# Mutating an antibody Fv against a Sphingobacteriaceae DNA-binding protein

Target, a DNA-binding protein from Sphingobacteriaceae (possibly a single domain): MRKLFLFLLFLSAGYIAKSQTMVLAKDAAQYVGKTVTICDSVYSTKALDKLTLINLGGAFPKELITVVINKEDLGKFTSEPSSMYIGNNICVTGLVSEFKGKPQIVITDPKQIVVK

Starting Fv, with VH and VL each numbered sequentially: VH: QVQLTESGPGLVAPSQSLSITCTVSGFSDNSNIVHWVRQPPGKGLEWLVVIWSNGITNYNSALKSRLSISKDNSKSQVFLKMNSLQTDDTAMYYCARESNEMYWGQGTTLTVSS VL: DIELTQSPATLSVTPGDSVSLSCRASQSILKNLHWYQQKSHESPRLLIKYGSQSISGIPSRFSGSGSGTDFTLSINSVETEDFGMYFCQQDFLAPATFGGGTKLEIK

The two are predicted to dock like this:
């Protein structure tokens, strides 16, 4: 059930061709369920056993939005994403979702992050 | 001061195995992201493998069947192994430690010859 | 694997000349292109990251531009210590790859 729901949301995001809704990190919570582009600085990162967290707009616990990379997608990156992006200004494009009341974007592909 | 030192056998016969050690010093922690890169004489650079701070590895796909990488964080050492050496594996082998910058070792030469 | 093609293979110049070195990727790598210098008998040295970002300790005469597939390293007023090899490298998708290099040599 939840896997099918995530699959359908991903397909919906794929149909938004040419539209890149630019959203400020501070406003991300208003866009849960929508595909957006958010640009901000990476203030902290954390590499956990099952995923990597990349925090934008503030260091944990004051981040405005978190980019999440699940372990199964890490092999697509040439190096550890927590090292690659820390201290950089980046733009992330993806579906805004919510985890424990906080906005996040789960990415599955390095092309969803651009270093500015 | 950050230093990386490669240590290897220098000369190896075809079909044998290579084992090279990278020792990393001058960083405040022992959790290292280390790349191996080789350069055949007079030629360009070829990326081989990375080992992440958490042990995840990513290999050059053309060489994956012959390469392995491991590390000992307590000694700040990273180990590269390559099996089934051939003469075209002759190269300078570099390790490089990733942080906000890339810190390179001086390299160690491997010659594969009868 | 993403192929990087550098041109020219060799660039002969006089100190004081300004030069541009080209790197072309086989597919878009966004801004994930980095430039390295390698002098004879030395290890590679990072000059420019992410297409155009400066590196602490690198002379300001080095600059980078481009995104997508076409990237340029510019050296304004080449100095004698600048002669050597220059490589581009991508880290957009695994595996990381290098270009074949451009040799900058004295005319």
């Amino acid at each position: 059930m939840r896997k099918l729901f995530l699959f359908l949301l991903f397909l919906s995001a794929g149909y938004i061709a040419k539209s890149q809704t630019m959203v400020l990190a501070k406003d991300a919570a208003q866009y849960v369920g929508k595909t957006v582009t958010i640009c901000d600085s990476v203030y902290s990162t954390k590499a956990l056993d099952k995923l990597t967290l990349i925090n934008l707009g503030g260091a944990f616990p004051k981040e405005l939005i978190t980019v999440v990379i699940n372990k199964e997608d890490l092999g697509k990156f040439t190096s550890e994403p927590s090292s690659m992006y820390i201290g950089n200004n980046i733009c992330v494009t993806g579906l805004v979702s919510e985890f424990k009341g906080k906005p996040q974007i789960v990415i599955t592909d390095p092309k969803q992050i651009v270093v500015k | 001061q950050v230093q990386l030192t490669e240590s290897g056998p220098g000369l190896v016969a075809p079909s044998q195995s290579l084992s090279i050690t990278c020792t990393v010093s001058g960083f405040s922690d022992n959790s290292n992201i280390v790349h191996w890169v080789r350069q055949p004489p007079g030629k360009g650079l070829e990326w081989l493998v990375v080992i992440w701070s958490n042990g995840i590895t990513n290999y050059n796909s053309a060489l994956k069947s012959r390469l392995s990488i491991s590390k000992d964080n307590s000694k700040s050492q990273v180990f590269l192994k390559m099996n089934s050496l051939q003469t075209d594996d002759t190269a300078m082998y570099y390790c490089a430690r990733e942080s906000n910058e890339m810190y390179w070792g001086q390299g160690t030469t491997l010659t594969v010859s009868s | 694997d993403i192929e990087l093609t550098q041109s020219p293979a060799t660039l002969s110049v006089t100190p004081g000349d300004s030069v541009s070195l080209s790197c072309r990727a086989s597919q878009s790598i966004l801004k994930n292109l980095h430039w390295y210098q390698q002098k004879s008998h030395e290890s590679p040295r990072l000059l420019i990251k992410y297409g155009s970002q400066s590196i602490s300790g690198i002379p300001s005469r080095f600059s980078g531009s481009g995104s997508g597939t076409d990237f340029t390293l510019s050296i304004n007023s080449v100095e004698t210590e600048d002669f050597g090899m220059y490589f581009c490298q991508q880290d957009f998708l695994a595996p990381a790859t290098f270009g074949g290099g451009t040799k900058l040599e004295i005319k």

All structures and effects on binding described here were computed, not measured.

## Design 1: VL Tyr50 to Arg

In the starting Fv, the first reference, VL Tyr50 hydrogen-bonded to the backbone of the target's Met84 and lay against Val115. Arg was predicted to bind far worse. No reliable complex emerged, perhaps because a flexible, charged side chain was a poor substitute for a ring beside nonpolar Val115.

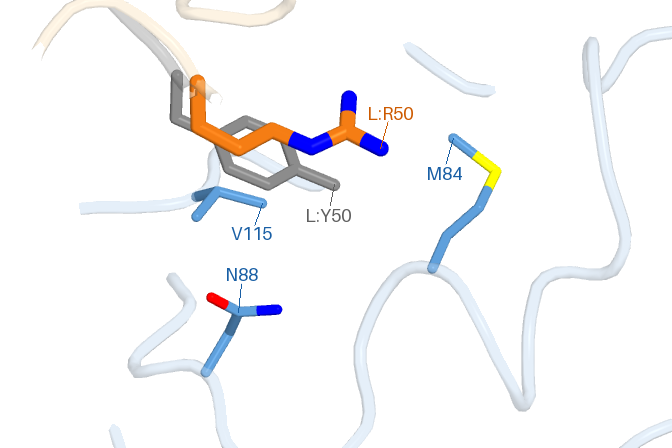
VL Tyr50 (gray) to Arg (orange), overlaid on the reference pose, with target Met84, Asn88 and Val115 (blue). Throughout, dashed lines are the polar contacts of just the one model drawn; the discussion ignores those that don't recur across predictions.

## Design 2: VL Leu93 to Met and VL Ala96 to Leu

In CDR-L3, Leu93 rested on the target's Pro110 and Ala96 on its Thr78. The pair was computed to be strongly unfavorable, leaving the binding mode uncertain. Leu may have crowded Thr78, but neither mutation was tested alone.

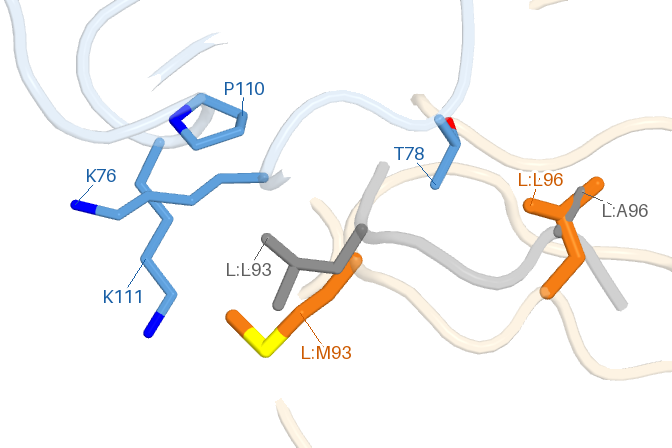
VL Leu93 to Met and Ala96 to Leu, with target Lys76, Thr78, Pro110 and Lys111.

## Design 3: VH Ile56 to Val

VH Ile56, in CDR-H2, packed against Leu74 on a target helix. With Val, predicted binding was much worse, and no dependable pose was found. Val is just one carbon smaller, which suggests that this hydrophobic contact needed the full reach of Ile.

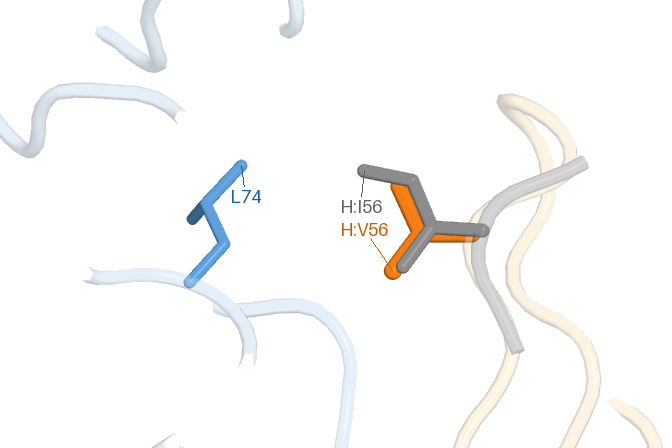
VH Ile56 to Val, with target Leu74.

## Design 4: VH Ile33 to Leu and VL Leu30 to Ile

VH Ile33 leaned on the target's Glu80, and VL Leu30 on its Lys111. Exchanging these isomers was computed to be highly unfavorable and gave no convincing complex. Since size and hydrophobicity were preserved, branching probably mattered at one site or both.

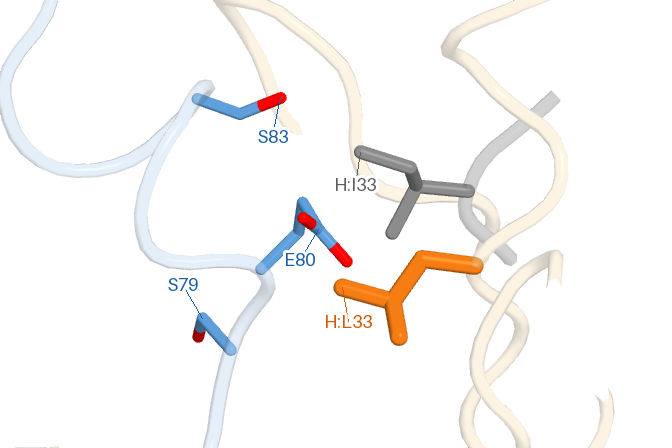
VH Ile33 to Leu, with target Ser79, Glu80 and Ser83.

## Design 5: VH Ile33 to Asn

This design changed only VH Ile33, the CDR-H1 residue against the target's Glu80. It was predicted to bind worse, so the starting Fv remained the reference.

VH Asn33 kept the packing and added a hydrogen bond to Glu80, but VH Ser53 lost both its backbone and side-chain bonds to that residue. Bonds to the target's Thr78 and Ser79 also rearranged. The new donor apparently disrupted a better existing network.

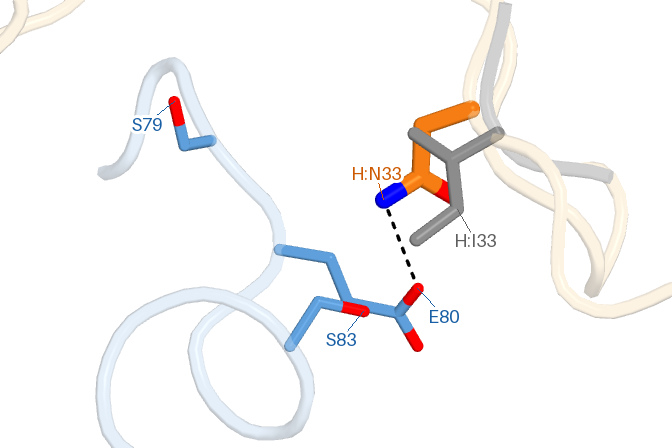
VH Ile33 to Asn, with target Ser79, Glu80 and Ser83.

## Design 6: VL Tyr50 to Phe and VL Phe92 to Lys

VL Tyr50 contacted the target's Met84 backbone and Val115, while VL Phe92 covered Pro110 and Lys111. The double mutation was computed to be about neutral and was not kept.

VL Phe50 still met Val115 but had no hydroxyl for Met84. VL Lys92 retained both packing partners and hydrogen-bonded to the backbones of the target's Pro110 and Ile113. Gains and losses may have canceled.

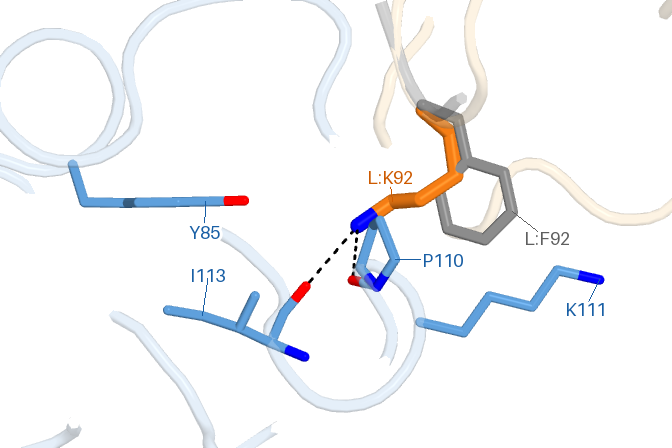
VL Phe92 to Lys, with target Tyr85, Pro110, Lys111 and Ile113.

## Design 7: VH Ser53 to Asn and VH Glu98 to Gly

VH Ser53 bonded to the target's Glu80 through backbone and side chain, and VH Glu98, in CDR-H3, to Ser79 and Ser83. Predicted binding hardly changed, and the reference stood.

VH Asn53 kept only the backbone bond, and VH Gly98 merely grazed Ser79. However, VH Ser99 now bonded to the target's Ser83 and VH Asn100 to its Met84 backbone. These neighbors may have compensated, even though VH Asn58 and VL Tyr50 each lost a bond.

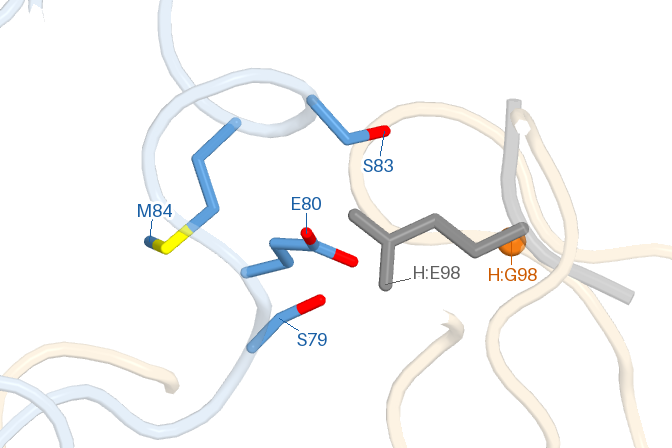
VH Glu98 to Gly, with target Ser79, Glu80, Ser83 and Met84.

## Design 8: VH Ser99 to Gly and VL Ala94 to Leu

VH Ser99 only brushed the target's Ser83, whereas VL Ala94 shared a backbone-to-backbone hydrogen bond with Lys76. This design was predicted to bind far worse and had no well-defined pose. Leu could have obstructed the close backbone approach, or Gly could have loosened CDR-H3.

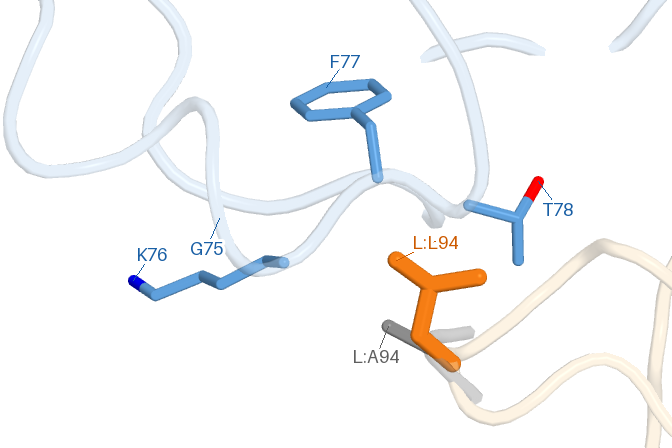
VL Ala94 to Leu, overlaid on the reference pose, with target Gly75, Lys76, Phe77 and Thr78.

## Design 9: VH Ser53 to Val and VH Ile56 to Ser

In CDR-H2, Ser53 hydrogen-bonded to the target's Glu80 and Ile56 packed against its Leu74. Together the mutations were computed to be very unfavorable, with no trustworthy complex. Val offers no hydroxyl to a carboxylate, and Ser little surface to a leucine. Given design 3, shortening VH Ile56 might have been enough.

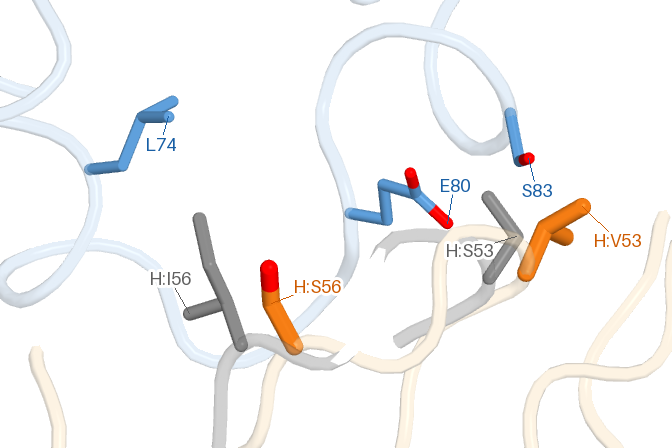
VH Ser53 to Val and Ile56 to Ser, with target Leu74, Glu80 and Ser83.

## Design 10: VL Phe92 to Leu

The ring of VL Phe92, in CDR-L3, sat on the target's Pro110 and Lys111. Leu was predicted to bind far better, and this design became the reference.

VL Leu92 touched the same two residues, so the contacts alone did not explain the gain. A smaller aliphatic group may have fitted more comfortably against the proline ring and the lysine's hydrocarbon stem.

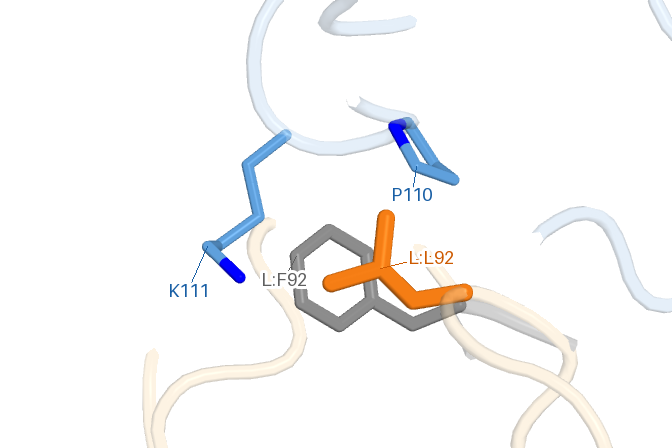
VL Phe92 to Leu, with target Pro110 and Lys111.

## Design 11: VL Leu92 to Val

VL Leu92 spanned the target's Pro110 and Lys111. Shortening it to Val was computed to be strongly unfavorable.

Val reached only Pro110. VL Ala94 and Ala96 also left the target's Thr78, while VH gained contacts with Thr78 and Gly75. Val was probably too short, and the Fv seemed to settle differently as a result.

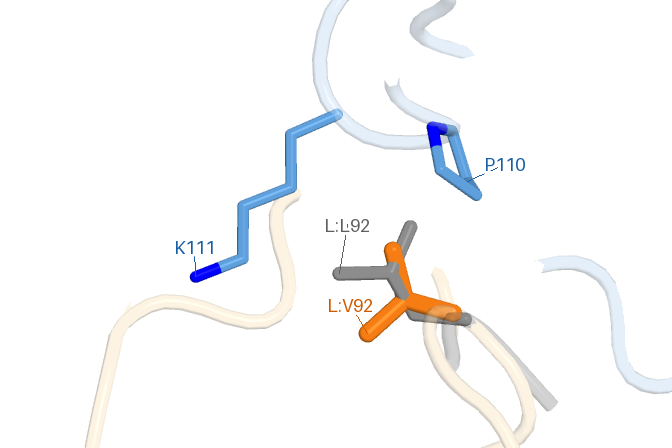
VL Leu92 to Val, with target Pro110 and Lys111.

## Design 12: VL Leu92 to Ser

Ser next replaced VL Leu92 at the target's Pro110 and Lys111. Much worse binding was predicted, without a credible pose. Phe, Lys and Leu had all reached both residues, so this site appeared to need a side chain with some length and nonpolar surface.

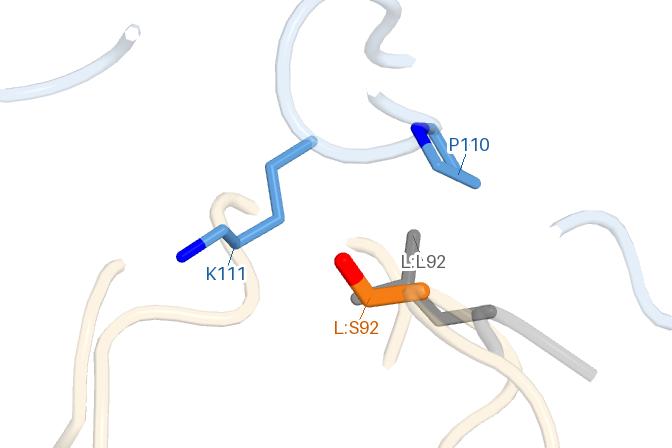
VL Leu92 to Ser, with target Pro110 and Lys111.

## Design 13: VH Trp52 to Phe and VL Leu93 to Tyr

VH Trp52 lay across the target's Leu74, Phe77, Ser79, Glu80 and Pro81, and VL Leu93 touched Pro110. The combination was computed to be favorable, and both mutations joined VL Leu92 in the new reference.

VH Phe52 kept Leu74, Ser79 and Glu80. VL Tyr93 packed on the target's Asp109 and Pro110 and hydrogen-bonded to Asp109. VH His35 gained a bond to Ser79 and VH Ile56 reached Lys71, although VL Leu92 lost Lys111. The smaller VH ring may have admitted neighboring residues, and the tyrosine hydroxyl suits an aspartate, but their contributions could not be separated.

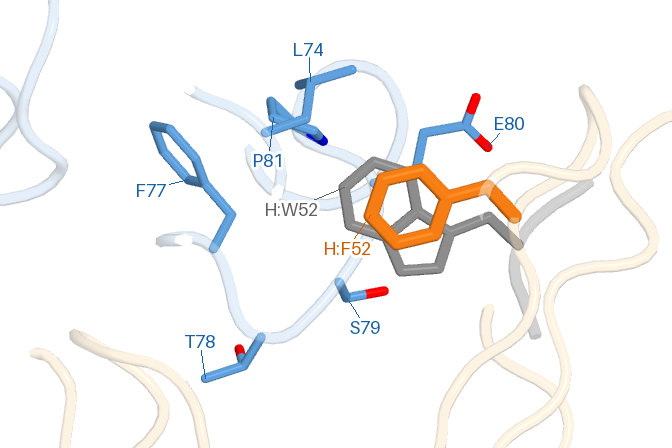
VH Trp52 to Phe, with target Leu74, Phe77, Thr78, Ser79, Glu80 and Pro81.

## Design 14: VH Asn54 to Thr and VL Asp91 to Gly

VH Asn54 skimmed the target's Ala47, Leu48 and Glu80. VL Asp91 packed against Thr78 and bonded to it through the backbone. The design was predicted to bind better and became the reference.

VH Thr54 packed on Ala47, VL Gly91 preserved the backbone bond, and VL Gln53 gained a bond to the target's Asn88. The added packing, the removal of a carboxylate costly to desolvate, or both may have helped.

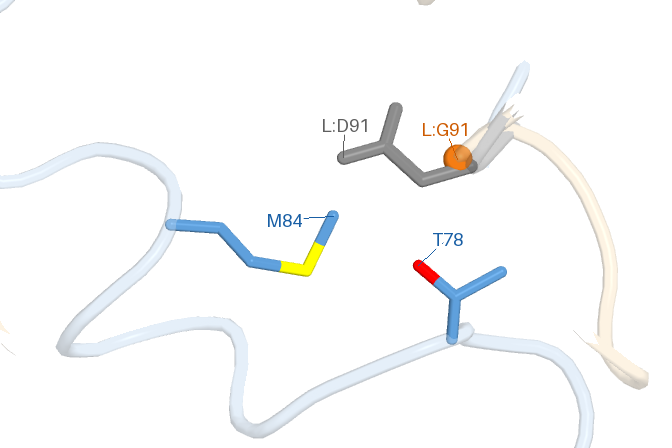
VL Asp91 to Gly, with target Thr78 and Met84.

## Design 15: VH Ser99 to Phe

VH Ser99 made only marginal contact with the target's Ser83. Phe was computed to be roughly neutral and was not adopted. The ring found no consistent partner on the target, so its bulk presumably went unused.

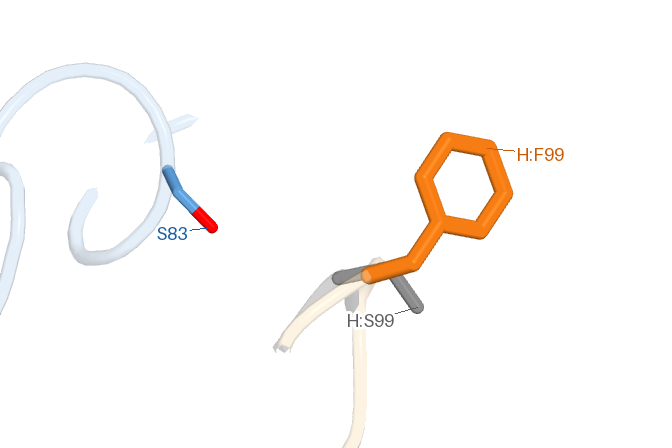
VH Ser99 to Phe, with target Ser83.

## Design 16: VH Phe52 to Glu and VL Gln53 to Phe

VH Phe52 packed against the target's Leu74, Ser79 and Glu80. VL Gln53 hydrogen-bonded to Asn88 and the Lys116 backbone. With both replaced, the Fv was predicted to bind worse.

VH Glu52 retained only Glu80, bringing two negative charges together. VL Phe53 traded its hydrogen bonds for packing on Val115 and Lys116. Repulsion and lost bonds were both plausible causes.

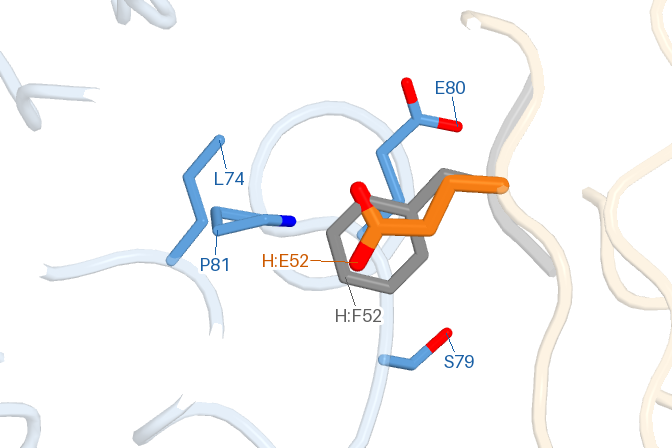
VH Phe52 to Glu, with target Leu74, Ser79, Glu80 and Pro81.

## What the predictions favored against this target

Design 14 was the best overall, predicted to bind far better than the starting Fv in a confidently modeled complex. It carried VH Phe52 and Thr54 with VL Gly91, Leu92 and Tyr93.

Final Fv: VH: QVQLTESGPGLVAPSQSLSITCTVSGFSDNSNIVHWVRQPPGKGLEWLVVIFSTGITNYNSALKSRLSISKDNSKSQVFLKMNSLQTDDTAMYYCARESNEMYWGQGTTLTVSS VL: DIELTQSPATLSVTPGDSVSLSCRASQSILKNLHWYQQKSHESPRLLIKYGSQSISGIPSRFSGSGSGTDFTLSINSVETEDFGMYFCQQGLYAPATFGGGTKLEIK

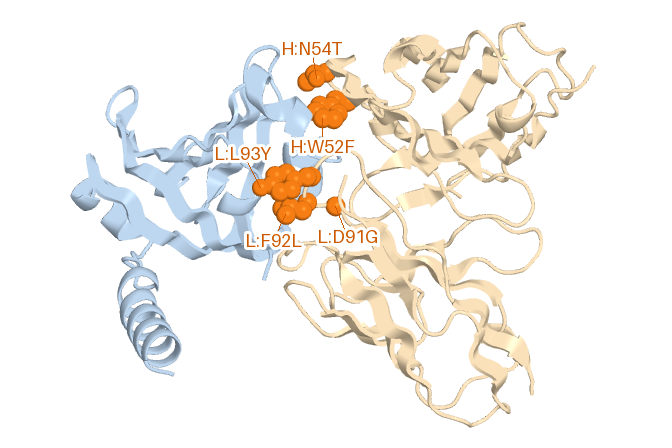
The final complex, with the target pale blue, the Fv pale orange and the mutated side chains as orange spheres.

Around the target's Thr78 to Ser83, the predictions favored hydrogen bonds from VH His35, Ser53 and Glu98, flanked by nonpolar VH Ile33 and an aromatic ring at VH 52, though VH Ser53 and Glu98 could be replaced together at little cost. The best design also placed full-length VH Ile56 against the target's Lys71 to Leu74 helix, VH Thr54 on Ala47, and small residues at VL 91, 94 and 96 along Lys76 to Thr78.

At the target's Asp109 to Lys111, Leu at VL 92 gave the clearest predicted gain, and VL Tyr93 supplied a ring and a hydroxyl. Near the target's C terminus, the models favored keeping an aromatic VL 50 against Val115 and a polar VL Gln53 for Asn88 and Lys116.

The predictions argued against shortening VH 56 or VL 92, and against Asn at VH 33 or Arg at VL 50. On the weaker evidence of paired mutations, they also discouraged bulk at VL 94 or 96 and a negative charge facing the target's Glu80.